# A nanobody against a regulatory protein

Target, Regulatory protein (possibly one domain of it): MVNTSKLEGRIRECGYTMAFVATQLGISRQAFRLKRSGKRQFTGYEIKVLSDLLHIDSIEEMKDFFLN

Starting nanobody, numbered sequentially: QVKLQQSGGGLVQPGGSLRLSCAASESTSSKSVTGWYRQAPGNQRELVATILSSGIINYADSVKGRFTISRDNAKNTVYLQMNNLEPGDTAVYYCNLHRRPSRSGAEQYWGQGTQVTVSS

Co-folded model of the target and the binder:
């Protein structure tokens, strides 16, 4: 479902650390690790925050990140 | 390119207040993520506050309840209201603007920095 490589790549492309992103989501670094690896699902709120933070602005991009 | 011009800052006694401003040189869309960072001598730059394009705000634990980030889109300006300042807040404060990466790479911009000194 989540494209882990694409998500991690966009985070680094934007200049963020994984710790910074976890803080913005309001979750622990370990919880974020589980979610971005696909072992746990993101909530709708978390996807909204990620989309805002990572500039995921189109339906095509949304599918690429979260519907693989 | 976007240029970020900071203003405010200075010397203040403990318990005092300051307001920092950061004005962008051109209109930025509501799609920008902006924030404030600070760096004390000998330390790494650390996050203070962010405001996402949706209006979602996050603060570092050390400033919650004392600092308020806000944005005036008509003026392309972001503010940091700092109340009840402590000596540990002494640092150079930087504003940061983050936009969607383009063909020429990531679009991240930093202000020039403003010194905040909290001392009796």
């Amino acid at each position: 479902m989540v494209n882990t490589s694409k998500l991690e790549g966009r985070i680094r492309e934007c200049g963020y650390t994984m710790a910074f992103v976890a803080t913005q989501l309001g979750i622990s670094r370990q919880a974020f690790r589980l979610k971005r690896s696909g072992k746990r699902q993101f909530t709708g709120y978390e996807i909204k925050v990620l989309s805002d933070l990572l500039h995921i602005d189109s339906i095509e991009e949304m599918k690429d990140f979260f519907l693989n | 390119q976007v240029k970020l011009q900071q203003s405010g800052g200075g010397l203040v006694q403990p318990g005092g207040s300051l307001r920092l401003s950061c004005a962008a040189s051109e209109s930025t869309s509501s799609k920008s993520v902006t924030g404030w960072y600070r760096q004390a001598p000998g330390n790494q730059r650390e996050l203070v506050a962010t405001i996402l394009s949706s209006g979602i705000i996050n603060y570092a634990d050390s400033v919650k309840g004392r600092f308020t980030i806000s944005r005036d889109n008509a003026k392309n300006t972001v503010y940091l209201q700092m109340n009840n300042l402590e000596p540990g807040d002494t640092a150079v404060y930087y504003c940061n603007l983050h936009r969607r990466p383009s063909r020429s790479g990531a679009e991240q911009y930093w202000g020039q920095g403003t010194q905040v000194t909290v001392s009796s």

The structures and binding effects described here, however plausible, were computed rather than measured.

## The binder's three CDR loops

In trial 1, V33G with L52K appeared to compromise predicted binding severely, so the starting design remained the best so far, or incumbent. V33 in CDR1 had packed on target L53 and H55, and L52 in CDR2 on target D52. The variant had no reliable pose. Glycine may have left a cavity, but either mutation could have been responsible.

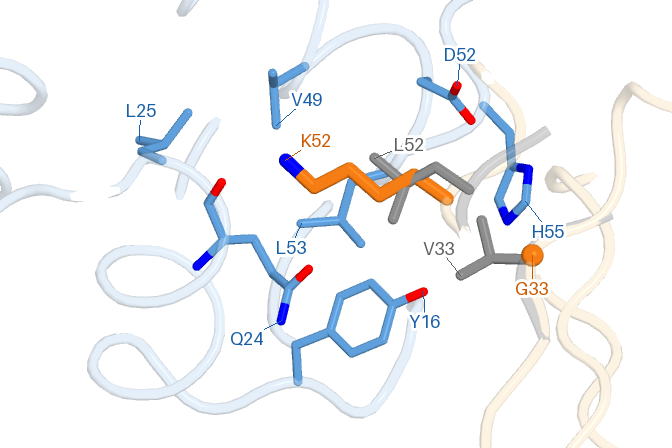
V33G and L52K near target D52, L53 and H55, with old side chains gray, new ones orange and target residues blue. In every panel, a dashed line is a polar contact in that particular model; the text counts only contacts that most of the models share.

Trial 2, I56R with R100N, was predicted to make a poorer binder than the incumbent. Binder I56 in CDR2 had rested on target Y45, while R100 in CDR3 had hydrogen-bonded to the backbone of target H55 and formed a salt bridge with E61. Asparagine is too short and neutral to copy that bridge, though the new contacts were uncertain.

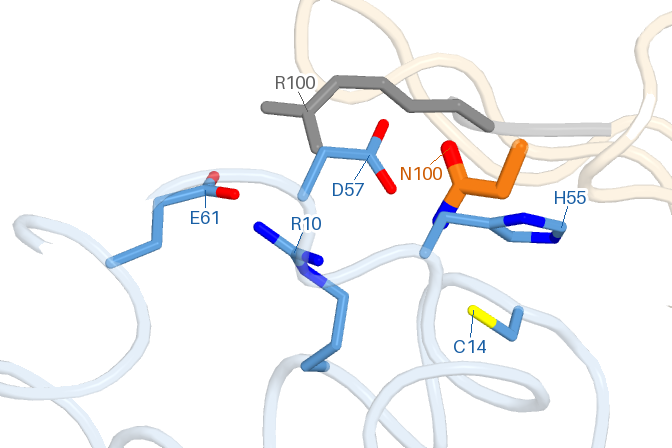
R100N near target R10, H55 and E61.

For trial 3, the expectation was that N58S with H98L weakened binding. N58 in CDR2 had hydrogen-bonded to target Q24. H98 in CDR3 had lain against target C14 and Y16, bonding to the C14 backbone as a leucine side chain cannot. No dependable pose showed what remained.

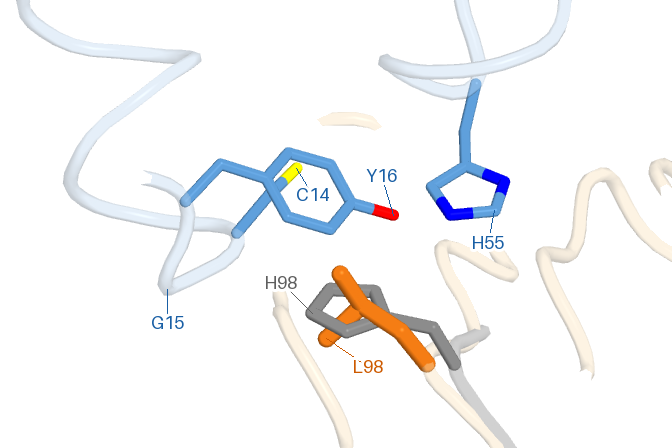
H98L near target C14 and Y16.

In trial 4, T50Q with A106R appeared to compromise modelled binding. T50 in CDR2 had touched target F20 and hydrogen-bonded to Q24, while A106 in CDR3 had grazed target E13. Both replacements were larger, so crowding was possible, but the variant could not be placed with confidence.

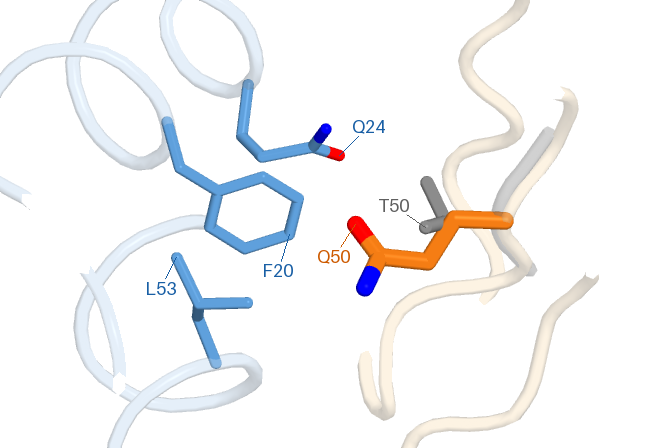
T50Q near target F20, Q24 and L53.

Trial 5, S102G with Q108E in CDR3, was predicted to make a better binder, and both mutations entered the incumbent. Neither position touched the target steadily before or after. Elsewhere, binder K31 gained packing on target D57 and binder L52 on target V49. Binder N58 moved its hydrogen bond from target Q24 to the T23 backbone, and binder S53 and S54 lost backbone bonds to target D52. Any benefit was presumably indirect, perhaps through loop shape or charge.

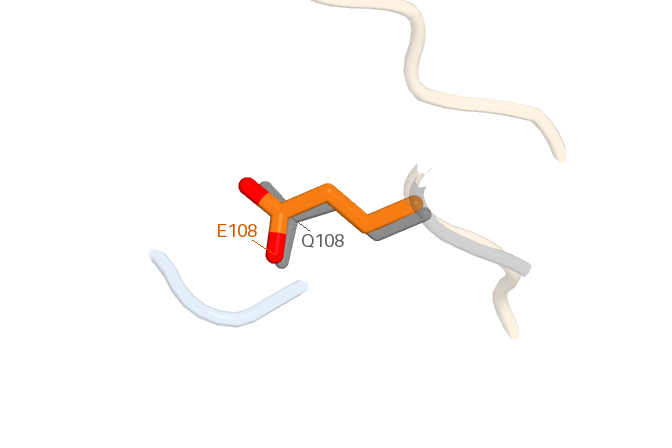
Q108E, with no target residue close enough to draw.

## Around target H55, Q24 and D52

For trial 6, the computed verdict was that K31R with R100G weakened binding. K31 in CDR1 had hydrogen-bonded to target H55 and I56 and packed on D57. Binder R100 had lain against target R10 and H55, forming salt bridges with E13 and E61. Both replacements only brushed the target, so either loss could have mattered.

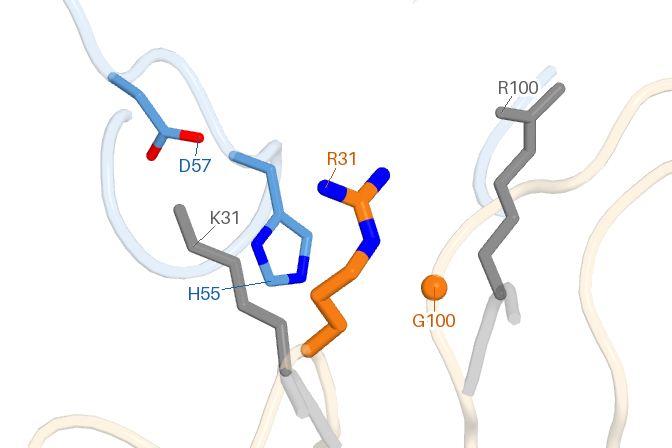
K31R and R100G near target H55 and D57.

In trial 7, N58L with P101I appeared to compromise predicted binding. Leucine could not keep the hydrogen bond from binder N58 to the target T23 backbone. Binder P101 had no steady contact in the incumbent, though proline may have stiffened CDR3. Without a trustworthy pose, the cause stayed open.

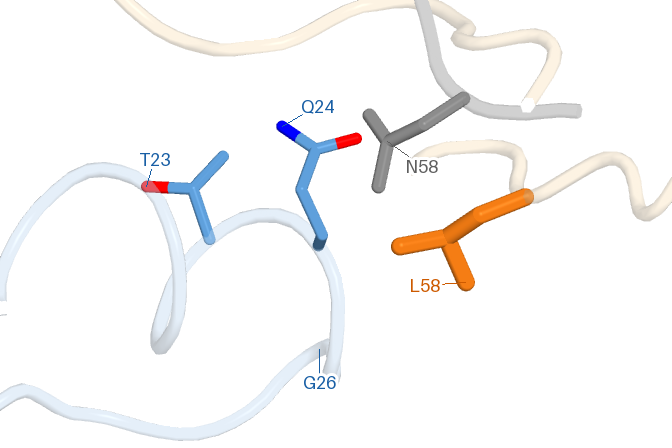
N58L near target T23, Q24 and G26.

Trial 8, R100Q alone, was predicted to make a far poorer binder. Glutamine is polar but cannot replace the salt bridges to target E13 and E61, and no clear pose emerged. Arginine's reach and charge apparently outweighed any repulsion from nearby target R10.

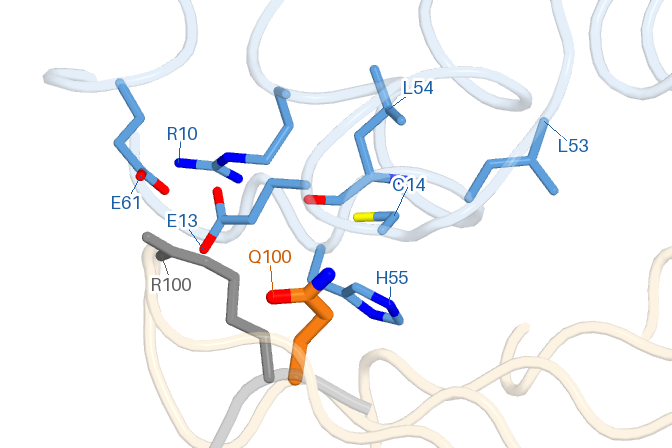
R100Q near target R10, E13, H55 and E61.

For trial 9, the expectation was that K31Y with R100P weakened binding. Both mutations removed positive side chains near the target's acidic D57, E13 and E61, and proline also restricts the backbone. The new arrangement was too uncertain to interpret.

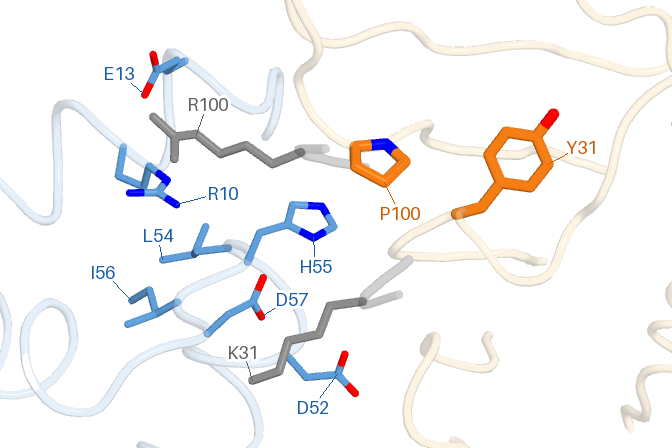
K31Y and R100P near target E13, H55 and D57.

In trial 10, S54V in CDR2 appeared to compromise modelled binding severely. The serine had hydrogen-bonded to target D52, and the variant found no convincing pose. Valine offers a carboxylate only a branched hydrocarbon, which suggested that the small hydroxyl side chain was important.

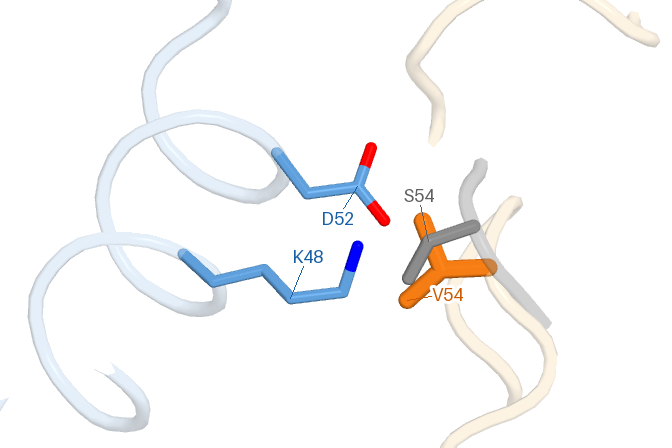
S54V near target K48 and D52.

Trial 11, L52N with N58K, was predicted to make a far poorer binder. Binder L52 had nestled against target V49, D52 and L53, a partly hydrophobic patch probably ill suited to asparagine. Lysine also brought a charge to the position facing target T23 and Q24. The pose was unresolved, and the two effects could not be separated.

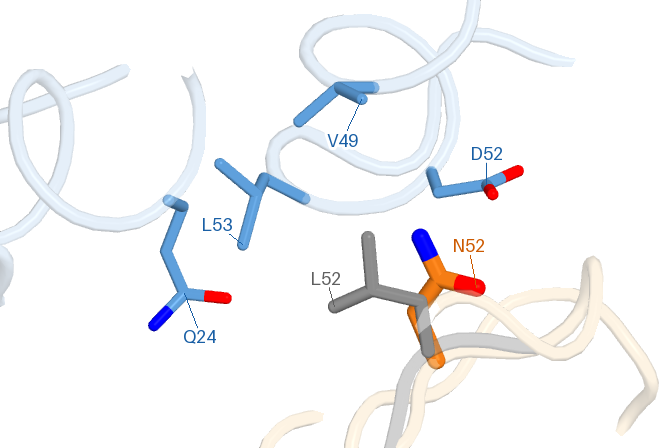
L52N near target V49, D52 and L53.

## Binder positions 31 and 100

For trial 12, the computed verdict was that K31R alone weakened binding. Where lysine had hydrogen-bonded to target H55 and I56, arginine bonded to the target S51 backbone, packed on H55 and D57, and formed a salt bridge with D57. Binder R103 replaced R100 as the partner of target E61, while binder L52 lost target V49 and binder A106 lost its backbone bond to target E13. An attractive local salt bridge seemed to carry costs across the interface.

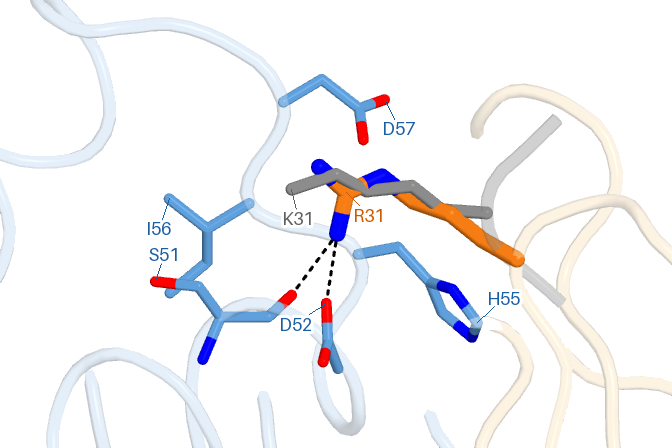
K31R near target S51, H55 and D57.

In trial 13, R100A appeared to compromise predicted binding. A methyl group could hardly cover target R10 and H55 or pair with E13 and E61. No reliable pose was available, and the contacts did not explain why alanine fared less badly than glutamine.

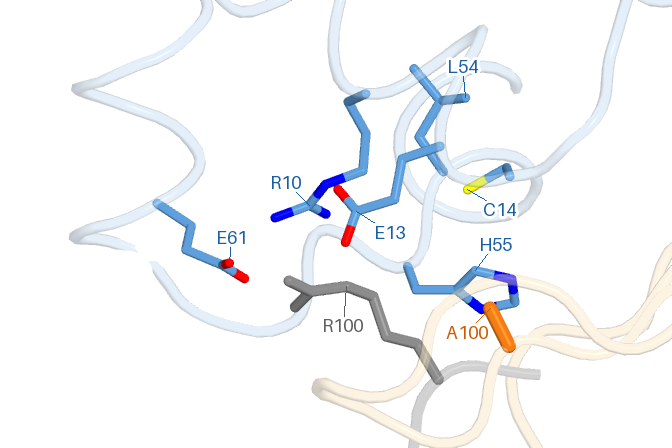
R100A near target R10, E13, H55 and E61.

Trial 14, R100Y, was predicted to leave binding about unchanged, and the incumbent kept arginine. Tyrosine gave up the salt bridges but lay against target R10, E13, C14 and H55 and hydrogen-bonded to E13, while binder K31 and V33 lost some contacts. Positive charge therefore seemed dispensable if a large, flat group supplied packing and a polar bond, as glutamine and alanine apparently could not.

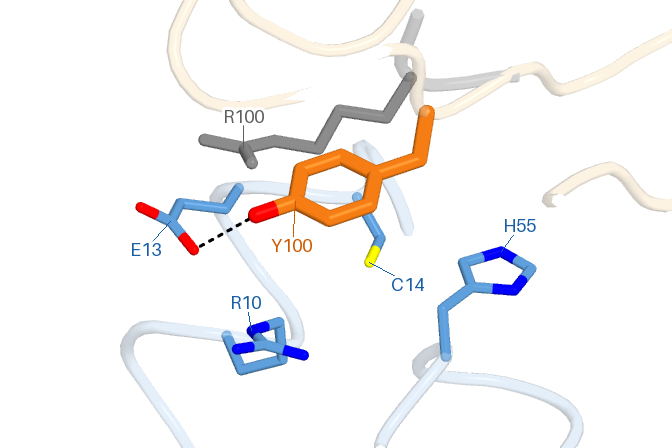
R100Y near target R10, E13, C14 and H55.

## From target Q24 across to H55

For trial 15, the expectation was that N58L with G105R strengthened binding, and both were carried forward. Binder position 58 exchanged its contacts with target T23 and Q24 for packing on G26. In CDR3, G105 had only skimmed target E13, whereas R105 hydrogen-bonded to the target R12 backbone and touched G15.

The pose shifted, bringing binder V33, L47 and I56 onto target F20, T23 and V49, respectively, while binder K31 lost its backbone bond to target H55. Since N58L had also been part of the losing pair in trial 7, the accompanying mutation mattered, but leucine's own contribution remained unknown.

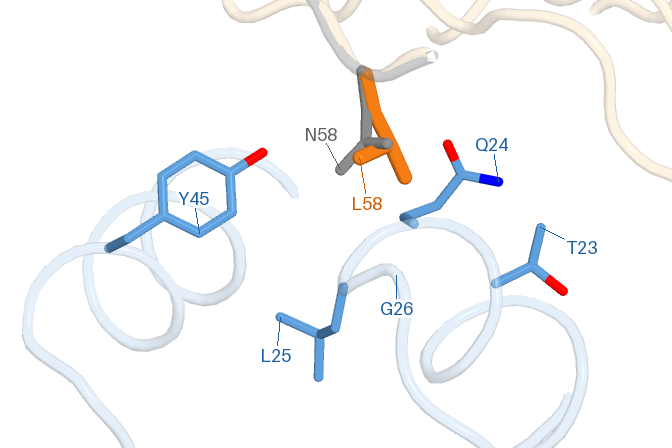
N58L near target T23, Q24, G26 and Y45.

In trial 16, K31R with R100G, now on the new incumbent, appeared to compromise computed binding severely. Binder R31 kept lysine's packing on target H55 and added a hydrogen bond to it. Binder R100 had packed on target C14 and H55 and bonded to H55, whereas glycine made no lasting contact. That loss was a plausible cause, although K31R had also been unfavorable alone.

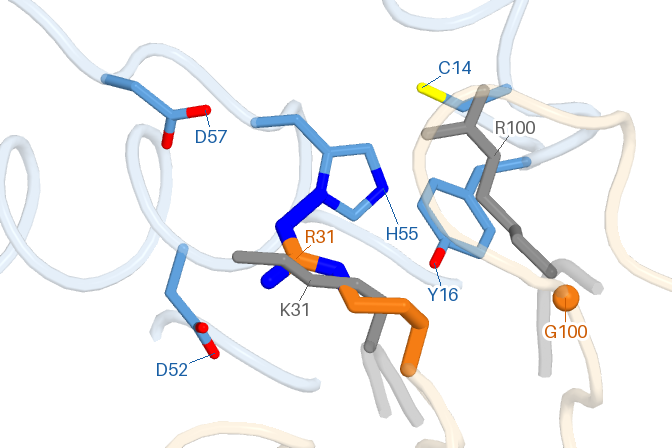
K31R and R100G near target C14, H55 and D57.

Trial 17, L58H with R100V, was predicted to make a far poorer binder. Histidine traded leucine's packing on target G26 for glancing contact with T23 and Q24. Valine still touched target C14 and H55 but lacked arginine's hydrogen bond. Binder L47, L52 and H98 also lost packing, so the damage may have been widely spread.

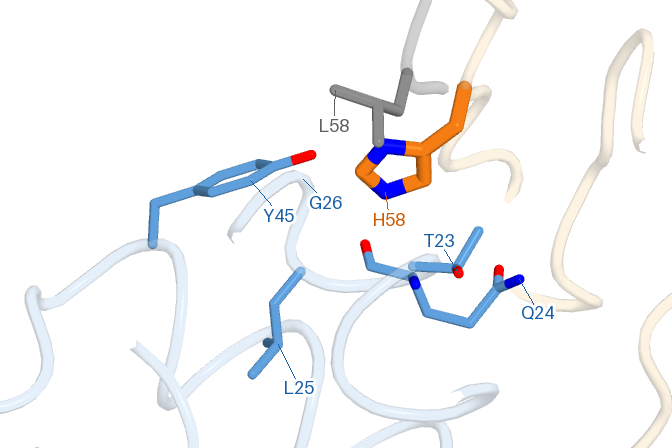
L58H near target T23, Q24 and G26.

For trial 18, the computed verdict was that V33N strengthened binding, and it joined the incumbent. Valine had rested on target F20, whereas asparagine hydrogen-bonded to the target D52 backbone. The pose shifted again: binder K31 regained its backbone bond to target H55, binder H98 bonded to the target C14 backbone, and framework L47 of the binder settled on target F20, although binder T50 lost its bond to target Q24. The amide plausibly added a polar anchor while leucine kept F20 covered.

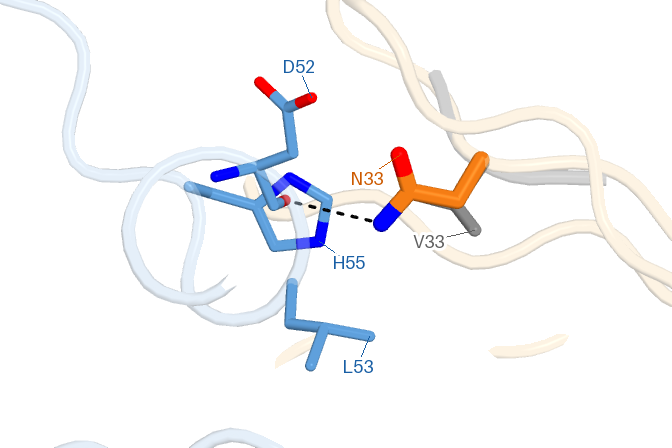
V33N near target D52, L53 and H55.

## The whole interface

The best design carried V33N, N58L, S102G, G105R and Q108E. It had a confidently modelled interface and was predicted to bind far better than the start.

Final sequence: QVKLQQSGGGLVQPGGSLRLSCAASESTSSKSNTGWYRQAPGNQRELVATILSSGIILYADSVKGRFTISRDNAKNTVYLQMNNLEPGDTAVYYCNLHRRPGRSRAEEYWGQGTQVTVSS

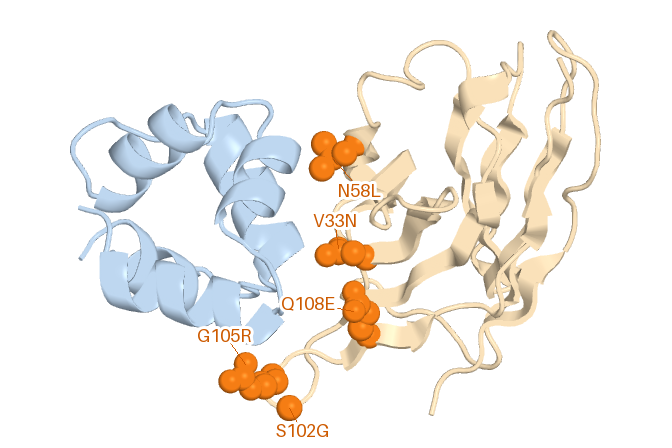
The final complex, with the target pale blue, the binder pale orange and mutated side chains as orange spheres.

The predictions favored small hydrogen-bonding side chains around target D52, supplied by binder S53, S54 and N33. Beside them, hydrophobic binder residues provided packing: L52 and I56 on target V49, L47 on target F20, and L58 on target Q24. Binder K31 engaged target H55 and D57, and binder H98 linked target C14, Y16 and H55. Binder position 100 did best with a large side chain able both to pack and to make polar contacts, either arginine or, in the one background tested, tyrosine.

The clearest things to avoid in the binder, judged from single mutations, were valine at 54, arginine at 31, and glutamine or alanine at 100. The predictions also leaned against polar replacements for L52, glycine at 33 and leucine at 98, though these were tried only alongside other mutations.